Q: What is the starting design, and how does it sit on its target?

A: It is a 69-residue minibinder against the divalent-cation tolerance protein CutA from Candidatus Woesearchaeota. All structures and outcomes here are model predictions, not experimental results.

Target sequence: MQFVFLYVTSVSKKEAVKISTHLLKERLVACVNMFPLKSMYWWNEKICTKSEYAIILKTEKGAFPLIEKAIMKLHSYSVPCITKISVEPNKGYGNWLMEQLVGKLHK

Starting binder: NSSNYSEEDLAILFNGFKKTIEELAAEGESPEYAIILFARVVRQLSEVGTKRAKRLVREGRRIVRRYSQ

The predicted pose of the binder on its target:
Amino acid sequence: MQFVFLYVTSVSKKEAVKISTHLLKERLVACVNMFPLKSMYWWNEKICTKSEYAIILKTEKGAFPLIEKAIMKLHSYSVPCITKISVEPNKGYGNWLMEQLVGKLHK
Amino acid sequence: NSSNYSEEDLAILFNGFKKTIEELAAEGESPEYAIILFARVVRQLSEVGTKRAKRLVREGRRIVRRYSQ
Repeated sequence: MQFVFLYVTSVSKKEAVKISTHLLKERLVACVNMFPLKSMYWWNEKICTKSEYAIILKTEKGAFPLIEKAIMKLHSYSVPCITKISVEPNKGYGNWLMEQLVGKLHK
Repeated sequence: NSSNYSEEDLAILFNGFKKTIEELAAEGESPEYAIILFARVVRQLSEVGTKRAKRLVREGRRIVRRYSQ
């Protein structure tokens, strides 16, 4: 299993929910976690602070190129953070993730 | 409002899941999960009917047969 978490930052909770809802409805992701965050970075030779919203999208590695395409269409930033993290979930959780991605095939 | 993928999007998924299958096989790991996702993409492509989609379906069925044994 090649599971990934996709770390995505967004300007707002509203945008984060919009992106997440779309990806869940398309069956491109199994699960989403969201949380507020503070970002710090250099801009114009000063350290700036920005309030943002983070999304962790839990999916299979092969879906990443289409997920990136979809996020680029929905995201307010011209250069959004979309970071792929390879993960090894515990077996039971990995099985649950797989079931969400393939839908409910087994009866 | 359904989960219908365009031919272009299906081709993106085809290539992504094909790569996952090949990488799992090269690592000696079971690609069974990735084959399930890939086969769904191949089935949706079989409903498109274009020359490109028909070519991808032929390749996709060969991949499923190869890695399901």

On the binder's first helix, Ile12, Leu13 and Phe17 cover target Gly62, Ala63, Pro65 and Leu66, with polar contacts on either side. On its second, Tyr33, Ile36, Leu37 and Arg40 lie along target Met98, Leu101 and Val102.

Q: What comes of changing the binder's isoleucine 12 to histidine and glutamate 23 to proline?

A: The pair underperforms badly in silico, with no reliable pose. Ile12 rests against target Pro65 and Leu66, while Glu23 hydrogen-bonds to target Gln2 and forms a salt bridge with Lys61. Histidine is more polar than isoleucine and proline disrupts helices, so either could be responsible.

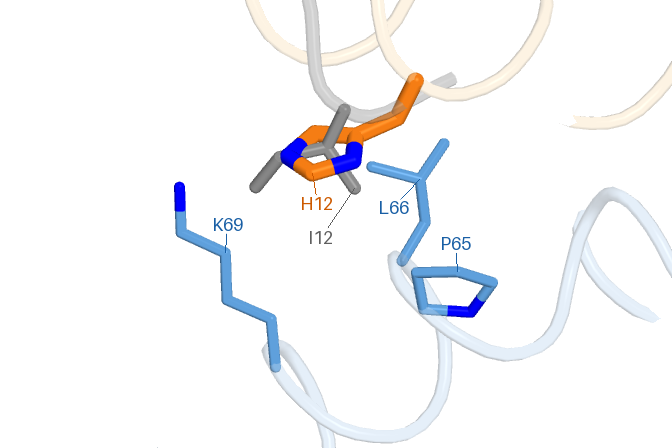
Isoleucine 12 to histidine near target Pro65, Leu66 and Lys69, with the old side chain gray, the new one orange and target residues blue. Dashes in these pictures mark polar contacts in a single prediction; the text follows the consensus of the predictions, so the two can differ.

Q: What about tyrosine 5 to leucine with serine 30 to asparagine?

A: Predicted binding is stronger, making this the current lead. In the opening loop, Tyr5 touches target Leu28 and Leu66 and hydrogen-bonds to the Glu26 backbone; leucine keeps only Leu66. However, binder Leu13 now reaches target Leu28, and Arg40 adds a hydrogen bond to the target's Leu101 backbone. Position 30 has no lasting contact either way, so the gain may reflect the helices settling differently.

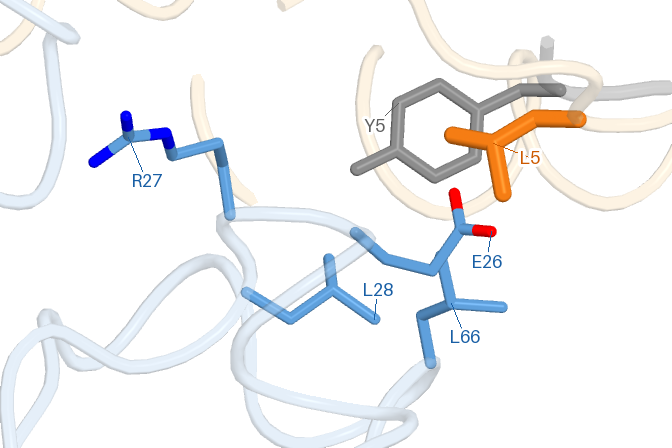
Tyrosine 5 to leucine beside target Glu26, Arg27, Leu28 and Leu66.

Q: And leucine 24 to phenylalanine, glutamate 29 to lysine and arginine 40 to isoleucine?

A: The predicted effect is strongly negative, and the placement becomes uncertain. In the current lead, Leu24 meets target Met1 and Gln2, Glu29 grazes Met1, and Arg40 hydrogen-bonds to the backbone of target Leu101 and Val102. Isoleucine's side chain cannot make those bonds, though the other substitutions may contribute.

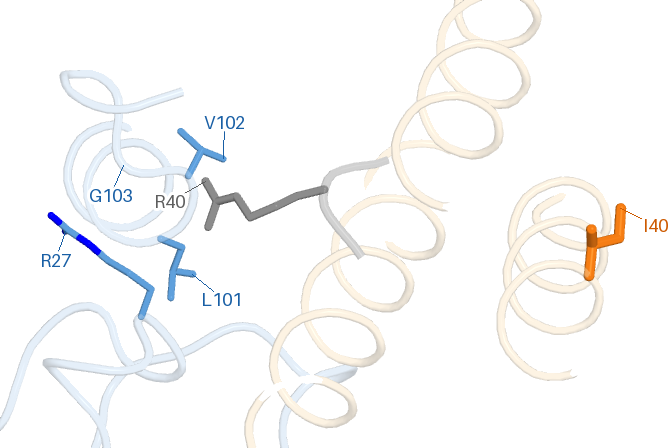
Arginine 40 to isoleucine, overlaid on the earlier pose, near target Leu101, Val102 and Gly103.

Q: How does a trial of lysine 19 to arginine, threonine 20 to tyrosine and glutamate 27 to arginine fare?

A: It is expected to be a much weaker binder, without a dependable pose. Thr20 hydrogen-bonds to target Glu60, where a bulky ring may not fit. Binder Lys19 and Glu27 hardly engage the target, making position 20 the likeliest suspect.

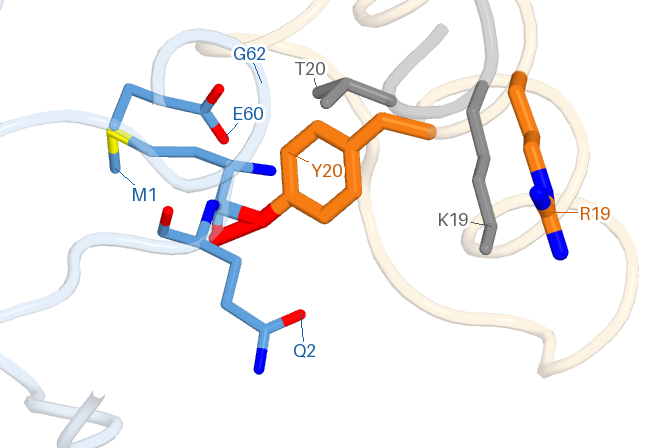
Threonine 20 to tyrosine and lysine 19 to arginine, with target Gln2, Glu60 and Gly62.

Q: What happens with glutamate 8 to lysine and leucine 37 to tyrosine?

A: Predicted binding is far weaker, and no convincing complex emerges. Glu8 pairs with target Lys69, so lysine would replace attraction with repulsion. Leu37 nestles among target Glu60, Leu101 and Val102, where tyrosine may be too large.

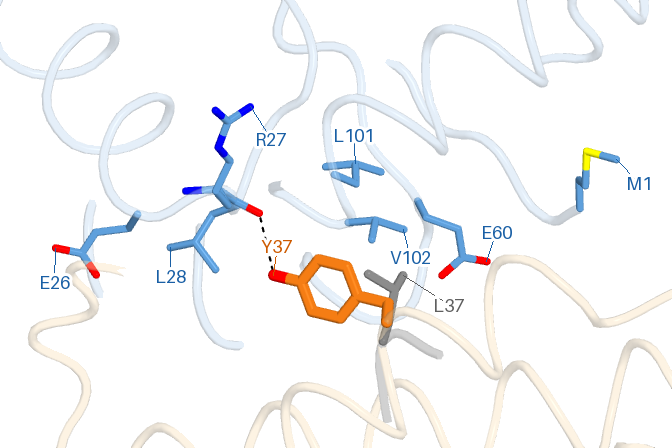
Leucine 37 to tyrosine near target Glu60, Leu101 and Val102.

Q: What of phenylalanine 17 to leucine, glutamate 23 to aspartate and arginine 40 to aspartate?

A: This trial underperforms severely in silico, leaving the pose unresolved. Leucine offers less surface than the ring lying over target Glu60, Gly62 and Ala63. Asp23 may fall short of target Gln2 and Lys61, and Asp40 cannot donate arginine's hydrogen bonds to the target backbone.

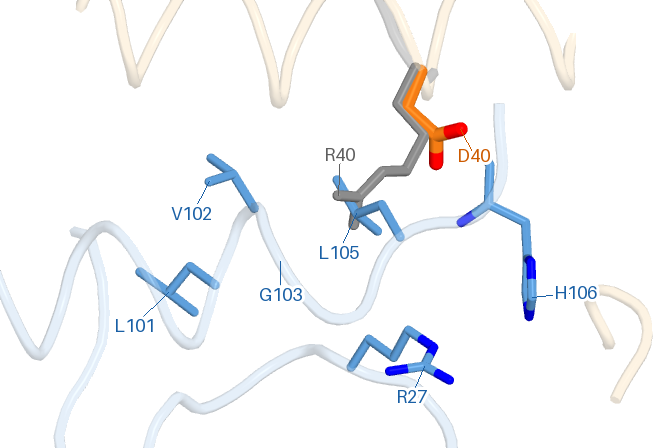
Arginine 40 to aspartate near target Leu101, Val102 and Leu105.

Q: And leucine 5 to asparagine with tyrosine 33 to isoleucine?

A: The predicted effect is negative. Polar Asn5 gives up leucine's contact with target Leu66. Ile33 keeps tyrosine's contact with target Met98 and trades Met1 for Gln2, Phe3 and Glu60. Meanwhile, binder Thr20 and Glu23 lose their hydrogen bonds to target Glu60 and Gln2, and the losses apparently outweigh the gains.

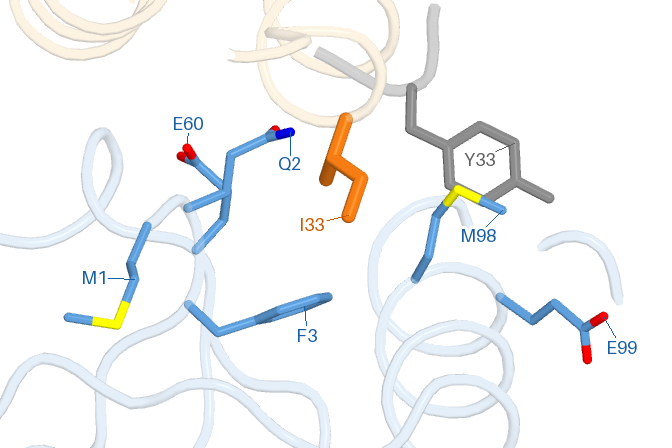
Tyrosine 33 to isoleucine among target Met1, Gln2, Phe3, Glu60 and Met98.

Q: What do asparagine 1 to serine and serine 3 to lysine do?

A: Predicted binding is essentially unchanged, so the current lead stays. Position 1 remains free of the target, and Lys3 drops serine's hydrogen bond to target Glu26, suggesting that bond matters little.

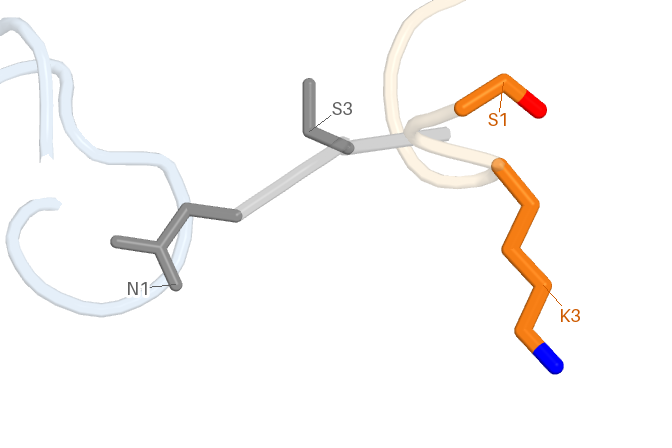
Serine 3 to lysine and asparagine 1 to serine, with the old binder overlaid on the new pose and no target residue close enough to draw.

Q: How about serine 3 to isoleucine with tyrosine 33 to histidine?

A: A much weaker binder is expected, with no trustworthy pose. Since Ser3's hydrogen bond seems dispensable, suspicion falls on position 33. Smaller, more polar histidine may suit target Met1 and Met98 less well than tyrosine does.

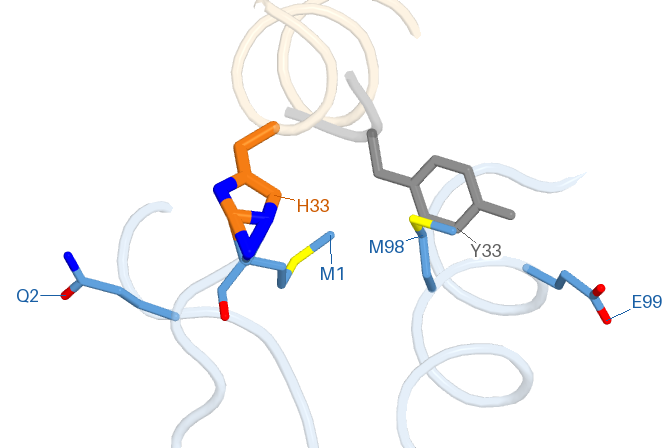
Tyrosine 33 to histidine near target Met1, Gln2 and Met98.

Q: And asparagine 1 to tyrosine with isoleucine 12 to tyrosine?

A: The pair falls far behind in silico and finds no settled position. Asn1 makes no lasting contact, so the likelier cause is losing Ile12's fit against target Pro65 and Leu66. As with histidine, a ring with a polar group may suit that patch poorly.

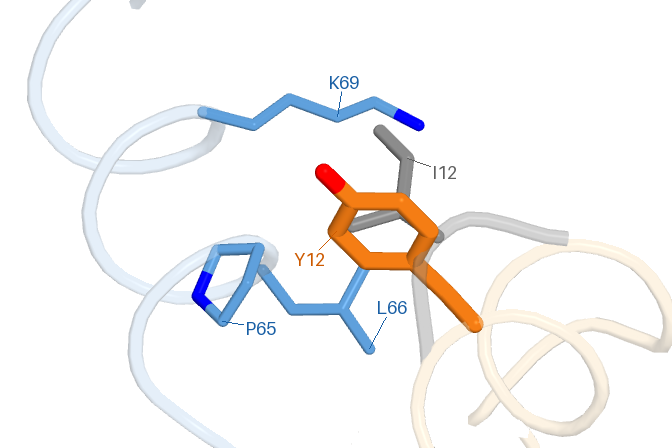
Isoleucine 12 to tyrosine beside target Pro65, Leu66 and Lys69.

Q: What follows from threonine 20 to glutamate and leucine 24 to alanine?

A: This outperforms the current lead in silico and replaces it. Glu20 exchanges threonine's hydrogen bond to target Glu60 for contact with Lys61 and Gly62, despite the like charge on Glu60. Ala24 releases target Met1 and Gln2. Elsewhere, binder Ile12 gains target Lys69 and Tyr33 gains Phe3 and Asn95, while Glu23 loses its bond to Gln2, and Ile36 and Leu37 leave Val102. A flexible side chain at 20 and less bulk at 24 may let the helices reseat.

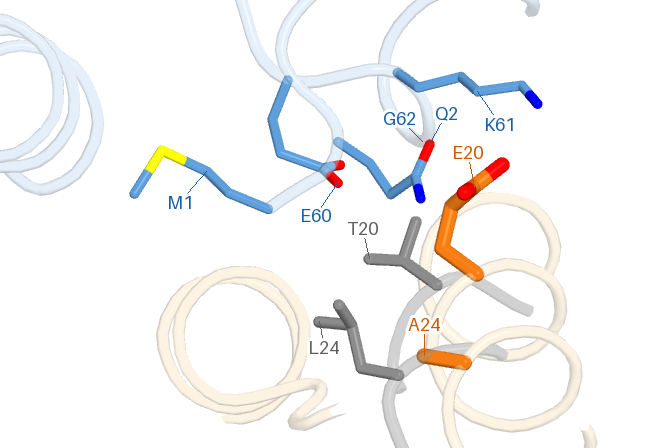
Threonine 20 to glutamate and leucine 24 to alanine, with target Met1, Gln2, Glu60, Lys61 and Gly62.

Q: What about asparagine 15 to aspartate and threonine 50 to serine?

A: The predicted effect is positive, and both carry forward. Neither position holds onto the target before or after. Binder Glu20 gains a hydrogen bond to the target's Gly62 backbone while Phe17 leaves Glu60, so any benefit is probably indirect.

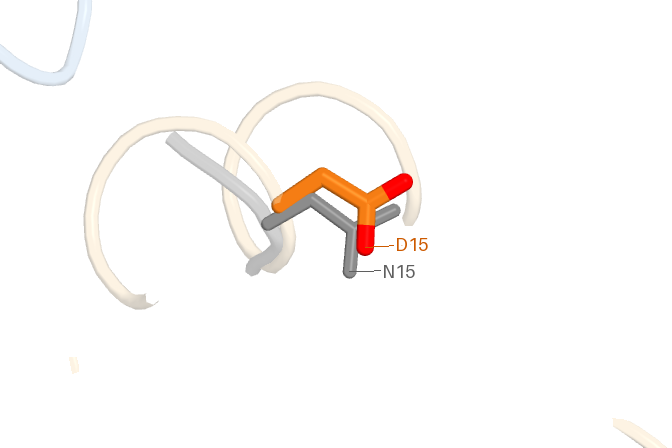
Asparagine 15 to aspartate, with no target residue close enough to draw.

Q: And alanine 11 to valine, phenylalanine 14 to histidine and valine 48 to isoleucine?

A: This is expected to be a stronger binder and becomes the current lead. None of these positions engages the target. Binder Phe17 gains target Val102, and Arg40 swaps its backbone bond from Val102 to Met98. However, binder Asp9 loses its salt bridge to target Lys69 and approaches the like-charged Glu26, and Tyr33 loses its bond to Asn95. These mixed shifts do not clearly explain the gain.

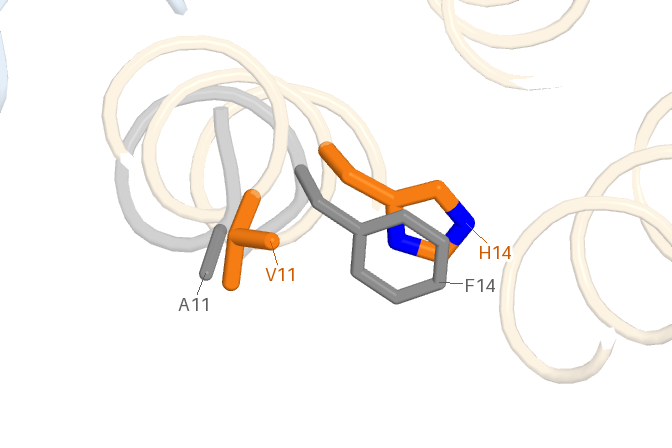
Alanine 11 to valine and phenylalanine 14 to histidine, with no target residue near enough to show.

Q: How do tyrosine 33 to alanine and arginine 40 to isoleucine fare?

A: Predicted binding is much weaker. Ala33 touches target Met1 and Met98 but loses tyrosine's contacts with Gln2 and Phe3. Ile40 keeps target Val102 but forfeits Leu105 and the hydrogen bonds to the Met98 and Leu101 backbone. Both substitutions probably loosen the second helix's grip.

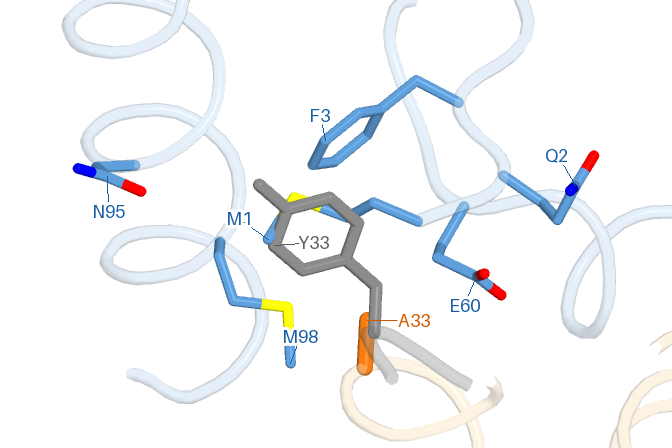
Tyrosine 33 to alanine among target Met1, Gln2, Phe3 and Met98.

Q: What comes of glutamate 32 to aspartate with leucine 37 to valine?

A: The pair underperforms in silico. Asp32 hydrogen-bonds to target Gln2, which glutamate only brushes. Leu37 spans target Glu60, Met98, Leu101 and Val102, whereas valine reaches just Leu101 and Val102. The shorter side chain probably underfills the site.

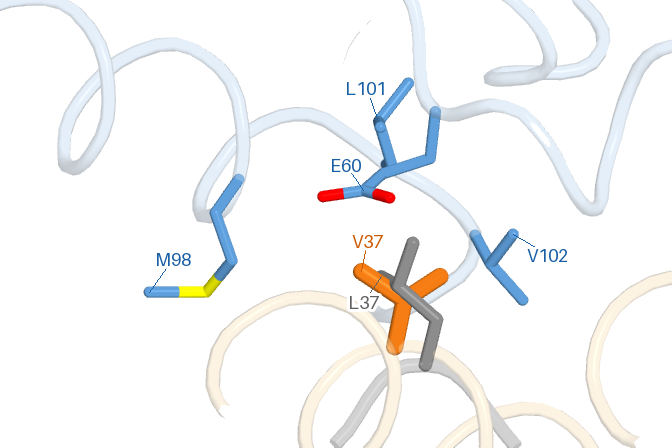
Leucine 37 to valine with target Glu60, Met98, Leu101 and Val102.

Q: And isoleucine 12 to glutamine, leucine 13 to valine and leucine 37 to methionine?

A: The predicted effect is heavily negative, and the binder adopts a different pose. Gln12 abandons target Pro65, Leu66 and Lys69. Val13 keeps target Leu66 but trades Leu28 and Ala63 for Pro65. Met37 leaves leucine's site and only skims target Leu28 and Leu66. Altering these hydrophobic anchors together plausibly unseats the binder.

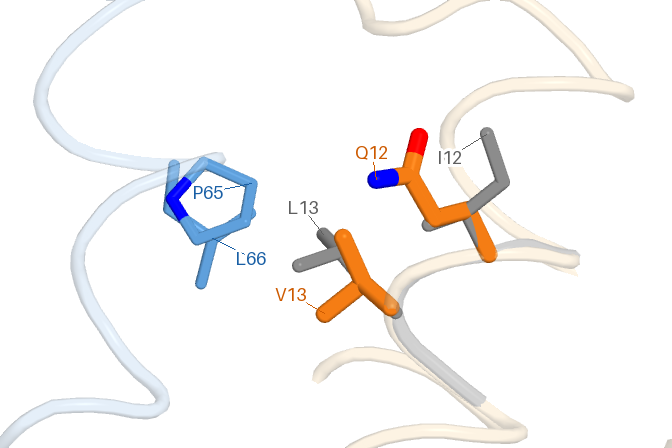
Leucine 13 to valine and isoleucine 12 to glutamine near target Pro65 and Leu66, with the old binder overlaid on the new pose.

Q: What about phenylalanine 17 to threonine with glutamine 44 to methionine?

A: A far weaker binder is predicted. Phe17 covers target Gly62, Ala63 and Val102, while small threonine only grazes Glu60 and Gly62. Met44 cannot replace glutamine's hydrogen bond to the target's Val102 backbone. Both losses may matter.

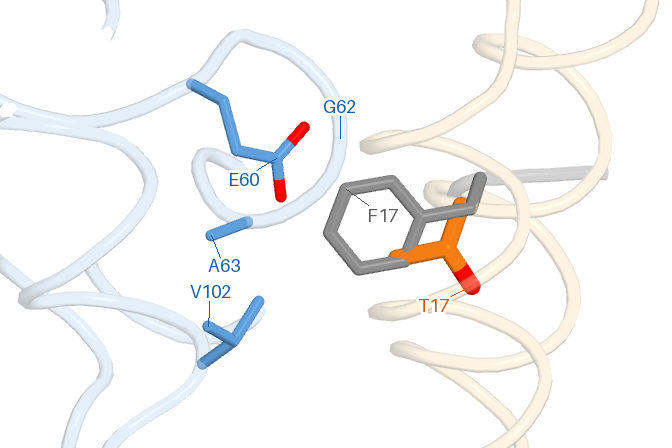
Phenylalanine 17 to threonine near target Glu60, Gly62, Ala63 and Val102.

Q: And serine 3 to glycine with leucine 13 to aspartate?

A: Predicted binding drops sharply, and no credible pose remains. Ser3 has no stable contact in the current lead, but Leu13 sits against target Leu28, Ala63 and Leu66. Placing a charge on that nonpolar surface is the probable cause.

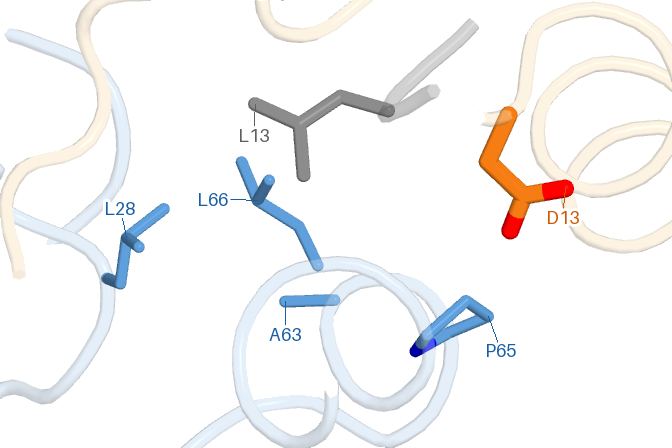
Leucine 13 to aspartate, overlaid on the earlier pose, with target Leu28, Ala63, Pro65 and Leu66.

Q: Which design comes out best overall?

A: The one carrying Leu5, Val11, His14, Asp15, Glu20, Ala24, Asn30, Ile48 and Ser50. It far outperforms the start in silico, with a confidently predicted interface.

Final binder: NSSNLSEEDLVILHDGFKKEIEEAAAEGENPEYAIILFARVVRQLSEIGSKRAKRLVREGRRIVRRYSQ

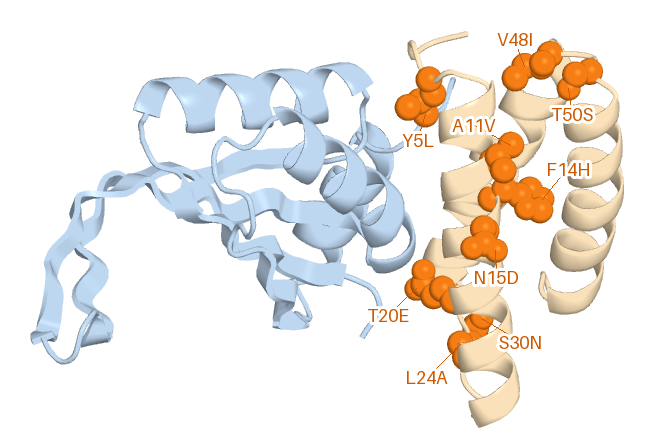
The final complex, with the target pale blue, the binder pale orange and side chains that differ from the start as orange spheres.

Q: What does this target want from a binder?

A: Substitutions always come in groups here, so individual preferences are inferences. On the binder's first helix, the predictions favor aliphatic Ile12 and Leu13 against target Leu28, Ala63, Pro65 and Leu66, and a broad Phe17 ring over Gly62, Ala63 and Val102. They also favor nonpolar Leu5, and Glu20 beside target Lys61 combined with small Ala24.

On the second helix, they favor aromatic Tyr33 against target Phe3 and Met98, and leucine's size and shape at 37, among target Met98, Leu101 and Val102. Arg40 and Gln44 supply hydrogen bonds to the target backbone in that same stretch.

The binder's tip appears more forgiving. The predictions argue against polar or charged residues at 12 and 13, smaller ones at 17, 33 and 37, bulky rings at 12, 20, 24 and 37, proline within the first helix, and losing the hydrogen-bond donors at 40 and 44.